# Shaping a nanobody against an acyl-CoA thioesterase

The target is an acyl-CoA thioesterase from Alphaproteobacteria, possibly just one domain of it. All structures and binding outcomes here are computed, not measured.

Target sequence: MTSRTDFAFLFPLRVRWAECDGQGIVFNANYFAFYDHAIWEWTRALGYRTWETAPQFVTAHAECDFKAPARFDDELLIGVRVARFGTKSMEVRTAVFRGEETLNIGKLNYVYVSAGTVEPAAIPADLIDRVTAFERVKPERK

Starting nanobody, numbered sequentially along its chain: QVQLQESGGGLVQPGGSLRLSCAASGTTVSENAMGWYRQAPGKERELVASIFELGIINYAESVEGRFTISRDNVKNTLYLQMNSLKPEDTAMYYCRDLNRNSWGQGTQVTVSS

The nanobody sits mainly on its CDR2 loop. Its Phe52 rests against the target's helical residues Leu46, Arg130, Ala133 and Phe134. Ile56 also leans on Phe134, while Ser50 and Asn58 hydrogen-bond to the backbone of Ala133 and Phe134, respectively. The nanobody's framework Leu47 touches Ala133, and its CDR3 Arg96 forms a salt bridge with the target's Asp129.

1. Introduce tyrosine in place of Glu53 and what you get is a decline in predicted binding. The glutamate only grazes the target's Leu46, Gly47 and Arg49. The variant has no dependable pose, so contacts cannot explain the loss.

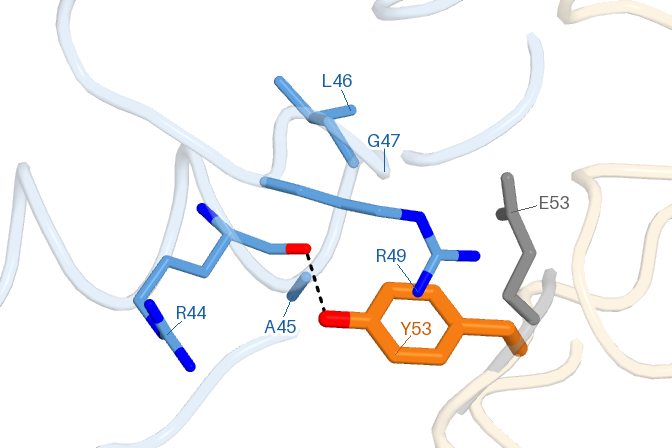
Tyrosine in place of Glu53 near the target's Leu46, Gly47 and Arg49, with the old side chain gray, the new one orange and target residues blue. Here and below, any dashes link polar atoms that lie close in one sampled model; the text goes by what most predictions agree on, which may be fewer bonds.

2. Histidine in place of Asn58, with asparagine in place of Leu98: probable severe impairment of predicted binding. Asn58 bonds to the target's Phe134 backbone, while Leu98 skims Asp129, Arg130 and Ala133. The variant cannot be placed reliably, and either replacement could be responsible.

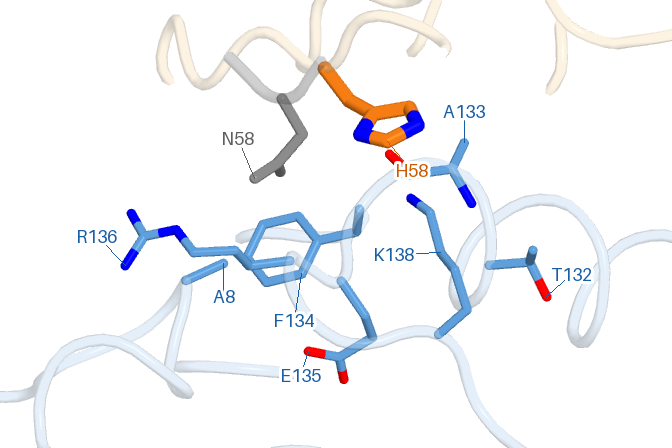
Histidine in place of Asn58, near the target's Phe134, Glu135 and Arg136.

3. Next to the best design so far, the variant with lysine in place of Asn58 is predicted to bind far worse. No convincing pose remains. A long, charged side chain is probably a poor substitute for the short amide that meets the target's Phe134 backbone.

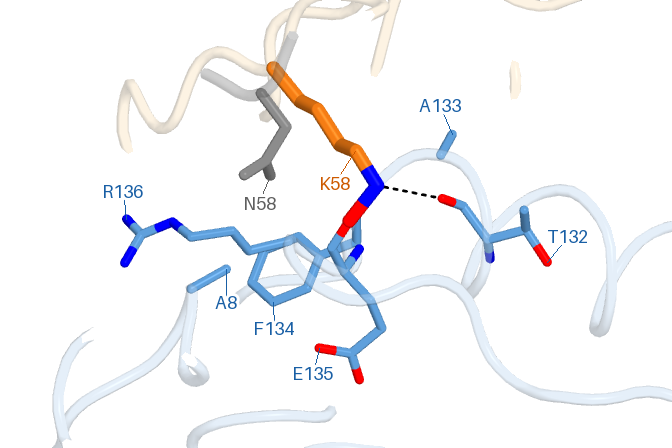
Lysine in place of Asn58, near the target's Ala133, Phe134 and Arg136.

4. Put aspartate in place of Phe52 and predicted binding falls steeply, leaving the pose uncertain. The ring covers the target's Leu46, Arg130, Ala133 and Phe134. Aspartate would cover less and bury a charge on a largely nonpolar patch, which likely explains the fall.

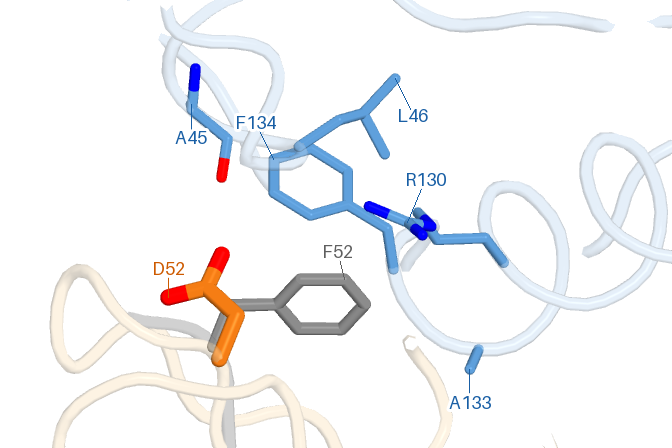
Aspartate in place of Phe52, laid onto the earlier pose by the target's Leu46, Ala133 and Phe134.

5. Serine in place of Leu98: a large expected impairment, with no trustworthy pose. Leucine only brushes the target's Asp129, Arg130 and Ala133, so its contacts hardly account for this. It may help shape CDR3.

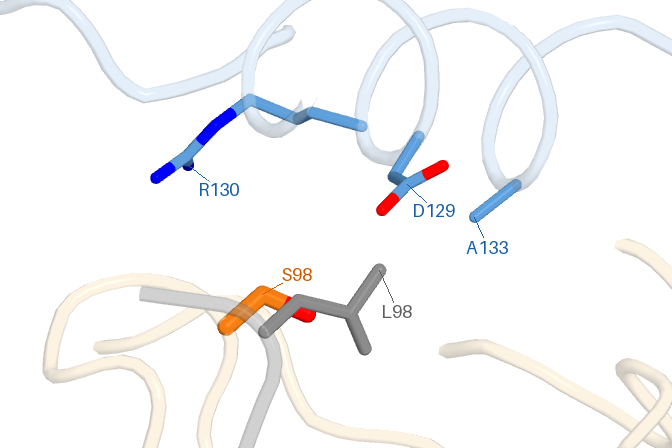
Serine in place of Leu98, near the target's Asp129, Arg130 and Ala133.

6. With valine in place of Ile56 and aspartate in place of Asn99, the nanobody is predicted to bind better. Valine keeps the contact with the target's Phe134. Where asparagine hardly reaches the target's Arg130, the negatively charged aspartate forms a salt bridge. That is a plausible source of the gain, though the replacements are not tested separately. Both carry forward.

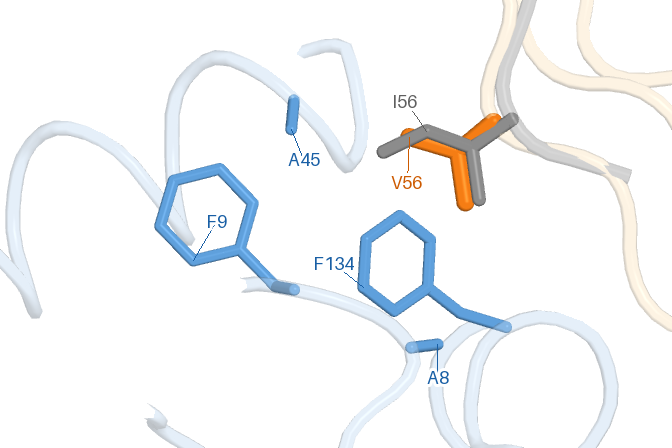
Valine in place of Ile56, near the target's Ala8, Phe9 and Phe134.

7. Introduce glutamine in place of Arg96 and computed binding declines. The neutral amide gives up the salt bridge to the target's Asp129 and finds no lasting partner. A new backbone hydrogen bond from the nanobody's Glu31 to the target's Arg49 apparently cannot compensate.

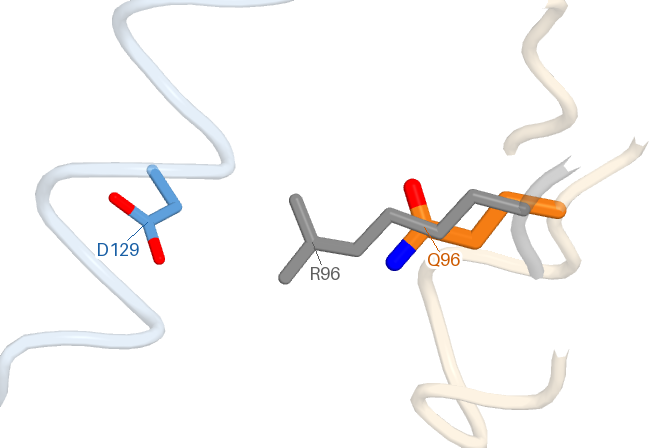
Glutamine in place of Arg96, near the target's Asp129.

8. Lysine in place of Asn58, with phenylalanine in place of Leu98: probable heavy impairment, as modelled. In the best design so far, Asn58 bonds to the target's Glu135 backbone and lies against Arg136, while Leu98 makes only glancing contact. The variant has no reliable pose. Lysine alone was already damaging, so this says little about phenylalanine.

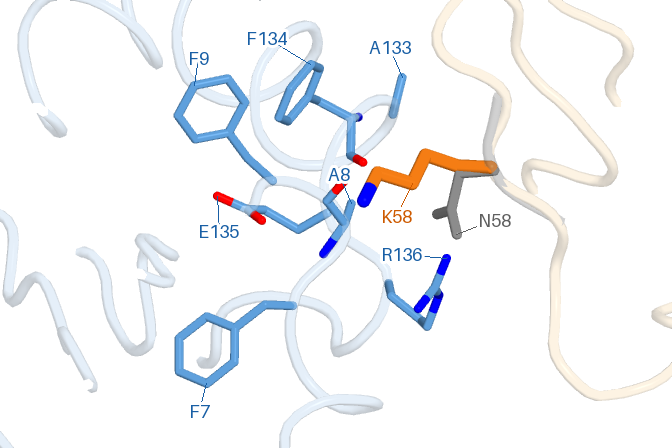
Lysine in place of Asn58, laid onto the earlier pose by the target's Glu135 and Arg136.

9. Against the best design so far, the variant with phenylalanine in place of Ser50 is expected to bind worse. The ring still touches the target's Ala133, but serine's hydrogen bond to that backbone is gone. The nanobody's Asn58 picks up a bond there yet loses the target's Arg136, and Phe52 loses Arg130. The extra bulk seems to displace its neighbours.

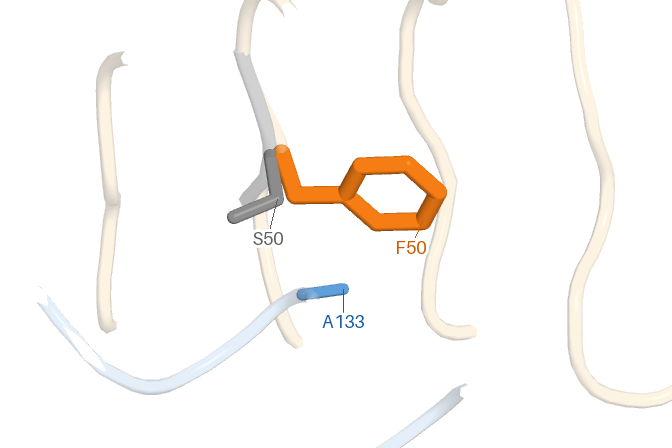
Phenylalanine in place of Ser50, beside the target's Ala133.

10. Bring in isoleucine in place of Val56 and asparagine in place of Arg100, and predicted binding barely shifts. Either residue at 56 meets the target's Phe134, and neither at 100 holds a steady contact. The nanobody's Leu54 gains the target's Ala45 while Asn58 loses Arg136. This hints that Asp99 drove the earlier gain. Neither replacement is kept.

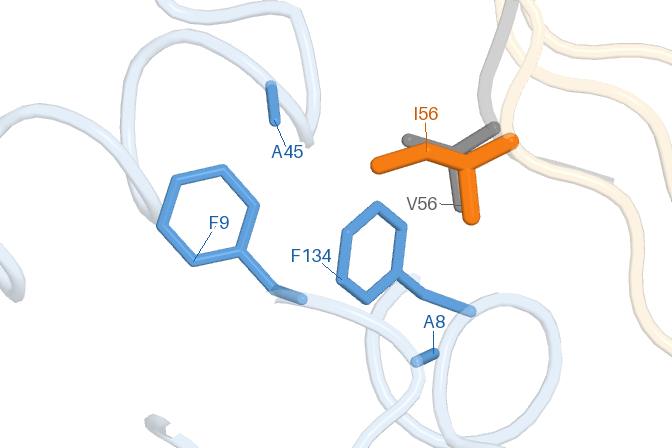
Isoleucine in place of Val56, near the target's Ala8, Phe9 and Phe134.

11. Tyrosine in place of Glu53, now alongside Val56 and Asp99: probable improvement in predicted binding. Glutamate's salt bridge to the target's Arg49 gives way to tyrosine lying over Ala45, Leu46 and Gly47, with a backbone-to-backbone hydrogen bond to Ala45. The nanobody's Leu54 gains the target's Ala45, Val56 reaches Ala8, and Leu98's backbone bonds to Arg130, though Ser50 no longer presses on Ala133. Tyrosine carries forward. The same replacement lost in the first trial, so its value seems to depend on the rest of the design.

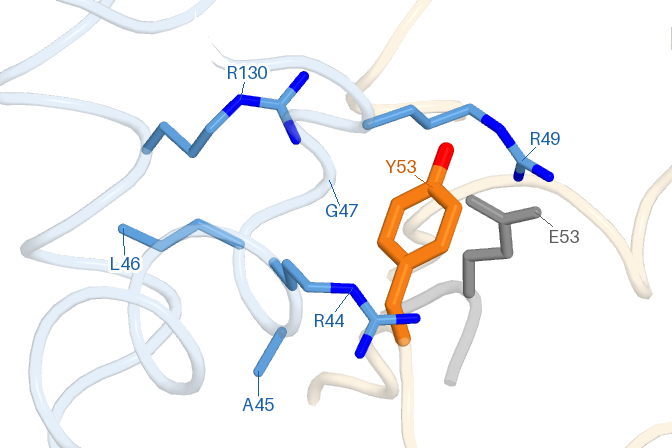
Tyrosine in place of Glu53, near the target's Ala45, Leu46, Gly47 and Arg49.

12. The variant with isoleucine in place of Leu54 and threonine in place of Asn58 is predicted to bind worse than the best design so far. Isoleucine keeps the target's Ala45 but loses Arg44. Threonine bonds to the Phe134 backbone, giving up Glu135 and Arg136. The nanobody's Tyr53 also slips off Ala45 and Leu46 toward Arg49, losing its backbone bond. Neither replacement can be singled out.

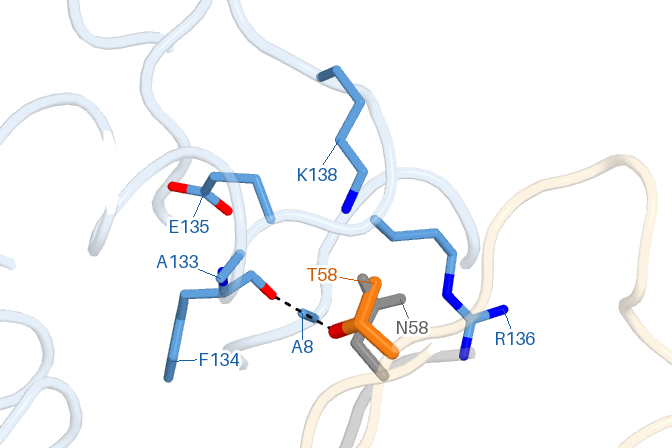
Threonine in place of Asn58, near the target's Phe134, Glu135 and Arg136.

13. Introduce isoleucine in place of Phe52 and you get a sharp decline in modelled binding, with no credible pose. Being hydrophobic is apparently not enough: spanning the target's Leu46, Arg130, Ala133 and Phe134 seems to take a broad, flat ring.

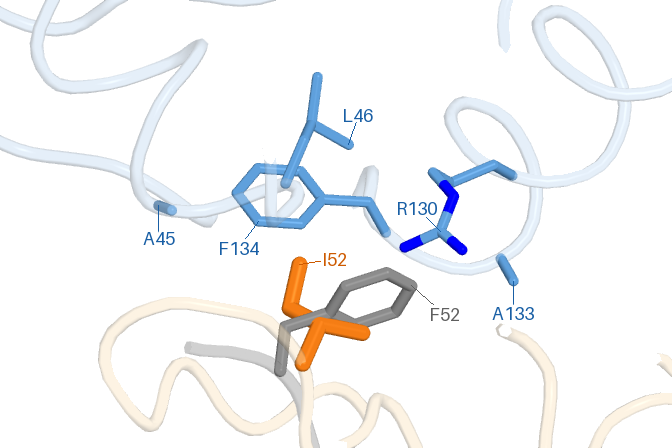
Isoleucine in place of Phe52, laid onto the earlier pose by the target's Leu46, Arg130, Ala133 and Phe134.

14. Proline in place of Leu54: a major predicted impairment. Proline touches the target's Ala45 but not Arg44. The nanobody's Ser50 regains its fit against Ala133, but Tyr53 loses its backbone bond and its hold on Ala45 and Leu46. Proline's constrained backbone may bend the loop out of position.

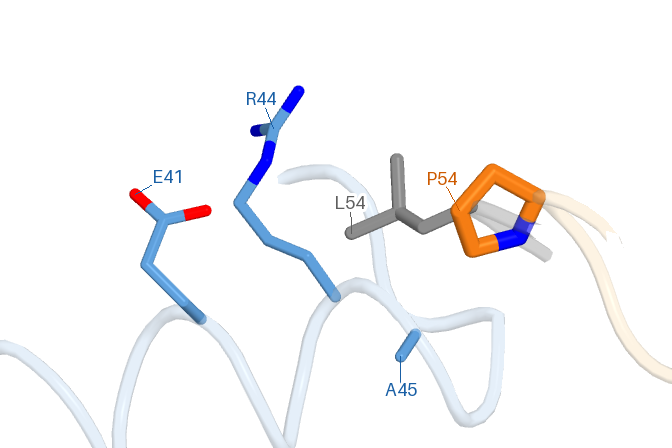
Proline in place of Leu54, near the target's Glu41, Arg44 and Ala45.

15. Next to the best design so far, the variant with tryptophan in place of Phe52 is expected to bind better. It meets the same target residues, Leu46, Arg130, Ala133 and Phe134, and its larger ring system probably covers them more fully. The nanobody's Asn58 also adds a hydrogen bond to the Phe134 backbone. Tryptophan carries forward.

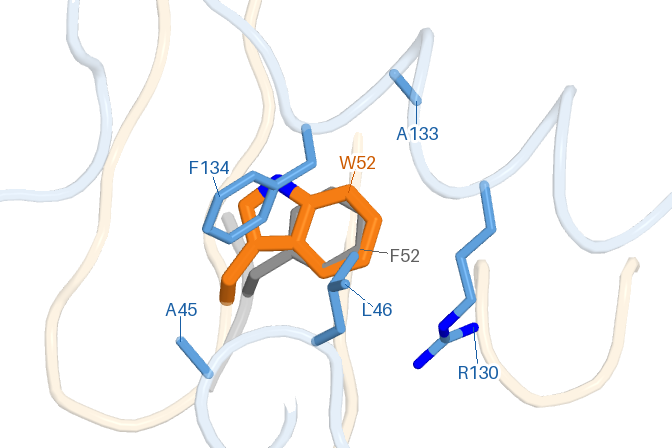
Tryptophan in place of Phe52, against the target's Leu46, Arg130, Ala133 and Phe134.

16. Put lysine in place of Tyr53 and tryptophan in place of Asn58, and predicted binding drops a long way. This removes both the ring over the target's Ala45 to Gly47 and the amide serving Phe134 to Arg136. Without a dependable pose, the loss cannot be divided between them.

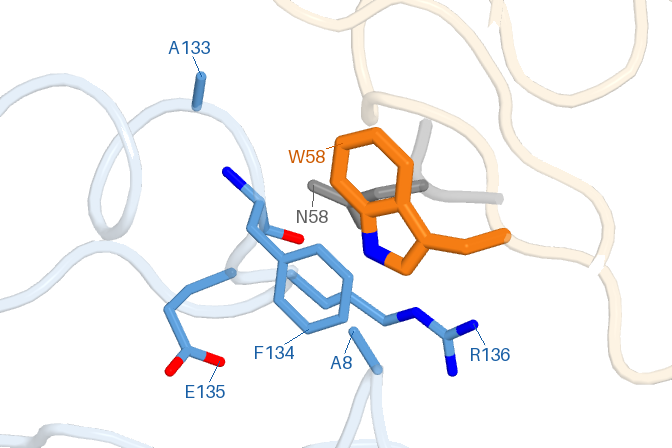
Tryptophan in place of Asn58, near the target's Phe134, Glu135 and Arg136.

17. Glutamate in place of Tyr53: probable strong impairment of computed binding. The salt bridge to the target's Arg49 returns, at the cost of the backbone bond to Ala45 and the cover over Ala45, Leu46 and Gly47. In this setting, the close fit appears to be worth much more than the charge pair.

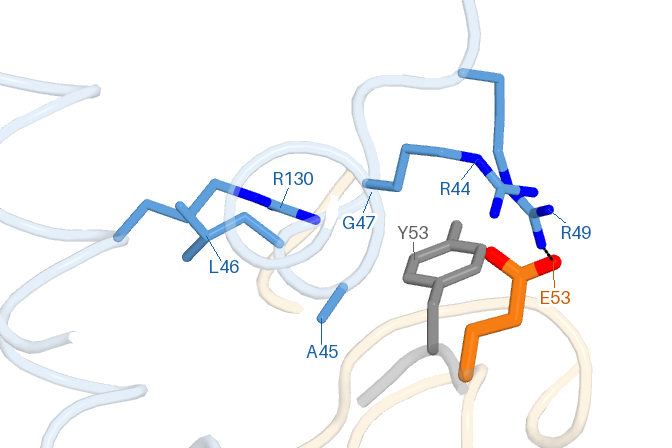
Glutamate in place of Tyr53, near the target's Ala45, Leu46 and Arg49.

18. With phenylalanine in place of Trp52 and isoleucine in place of Val56, the nanobody is predicted to bind far worse than the best design so far. Phenylalanine touches the same residues as tryptophan. Isoleucine keeps the target's Phe134 but loses valine's Ala8 and Phe9, and the nanobody's Tyr53 comes away from Ala45 and Leu46, backbone bond included. Position 56 may matter more with tyrosine present, though this trial does not isolate it.

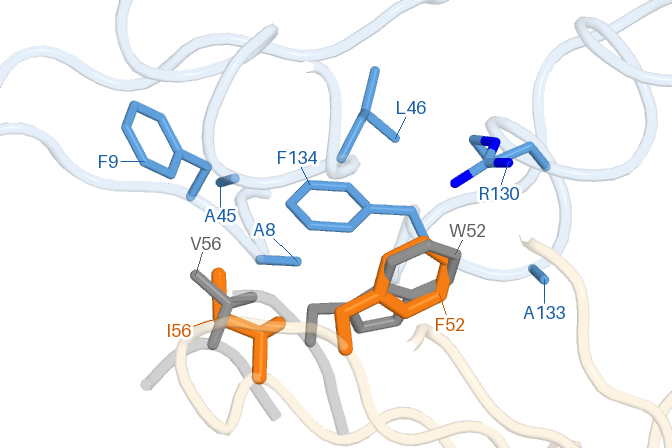
Phenylalanine in place of Trp52 and isoleucine in place of Val56, near the target's Ala8, Phe9, Leu46 and Phe134.

The best design overall comes from trial 15 and carries Trp52, Tyr53, Val56 and Asp99. It is predicted to bind far better than the start, with a confidently modelled interface that also pairs its framework Glu64 with the target's Arg136.

Final nanobody: QVQLQESGGGLVQPGGSLRLSCAASGTTVSENAMGWYRQAPGKERELVASIWYLGVINYAESVEGRFTISRDNVKNTLYLQMNSLKPEDTAMYYCRDLDRNSWGQGTQVTVSS

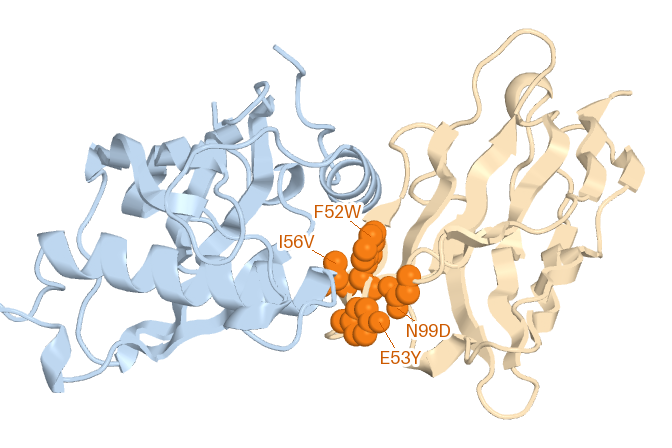
The final complex, with the target pale blue, the nanobody pale orange and side chains that differ from the start as orange spheres.

For this target, the predictions favor a large aromatic at nanobody position 52, best of all tryptophan, over the target's Leu46, Arg130, Ala133 and Phe134. With Val56 and Asp99 present, they favor tyrosine at 53 along the target's Ala45 to Gly47. Leu54 suits the target's Arg44 and Ala45, and compact Val56 fits by Ala8, Phe9 and Phe134. Small polar side chains, Ser50 and Asn58, serve the target's backbone from Ala133 to Glu135, while the nanobody's Arg96 and Asp99 complement the target's Asp129 and Arg130.

The predictions argue against aspartate or isoleucine at 52, a bulky ring at 50, proline at 54, serine at 98, and losing the positive charge at 96. They also favor leaving Asn58 alone, since every variant that replaces it fares worse.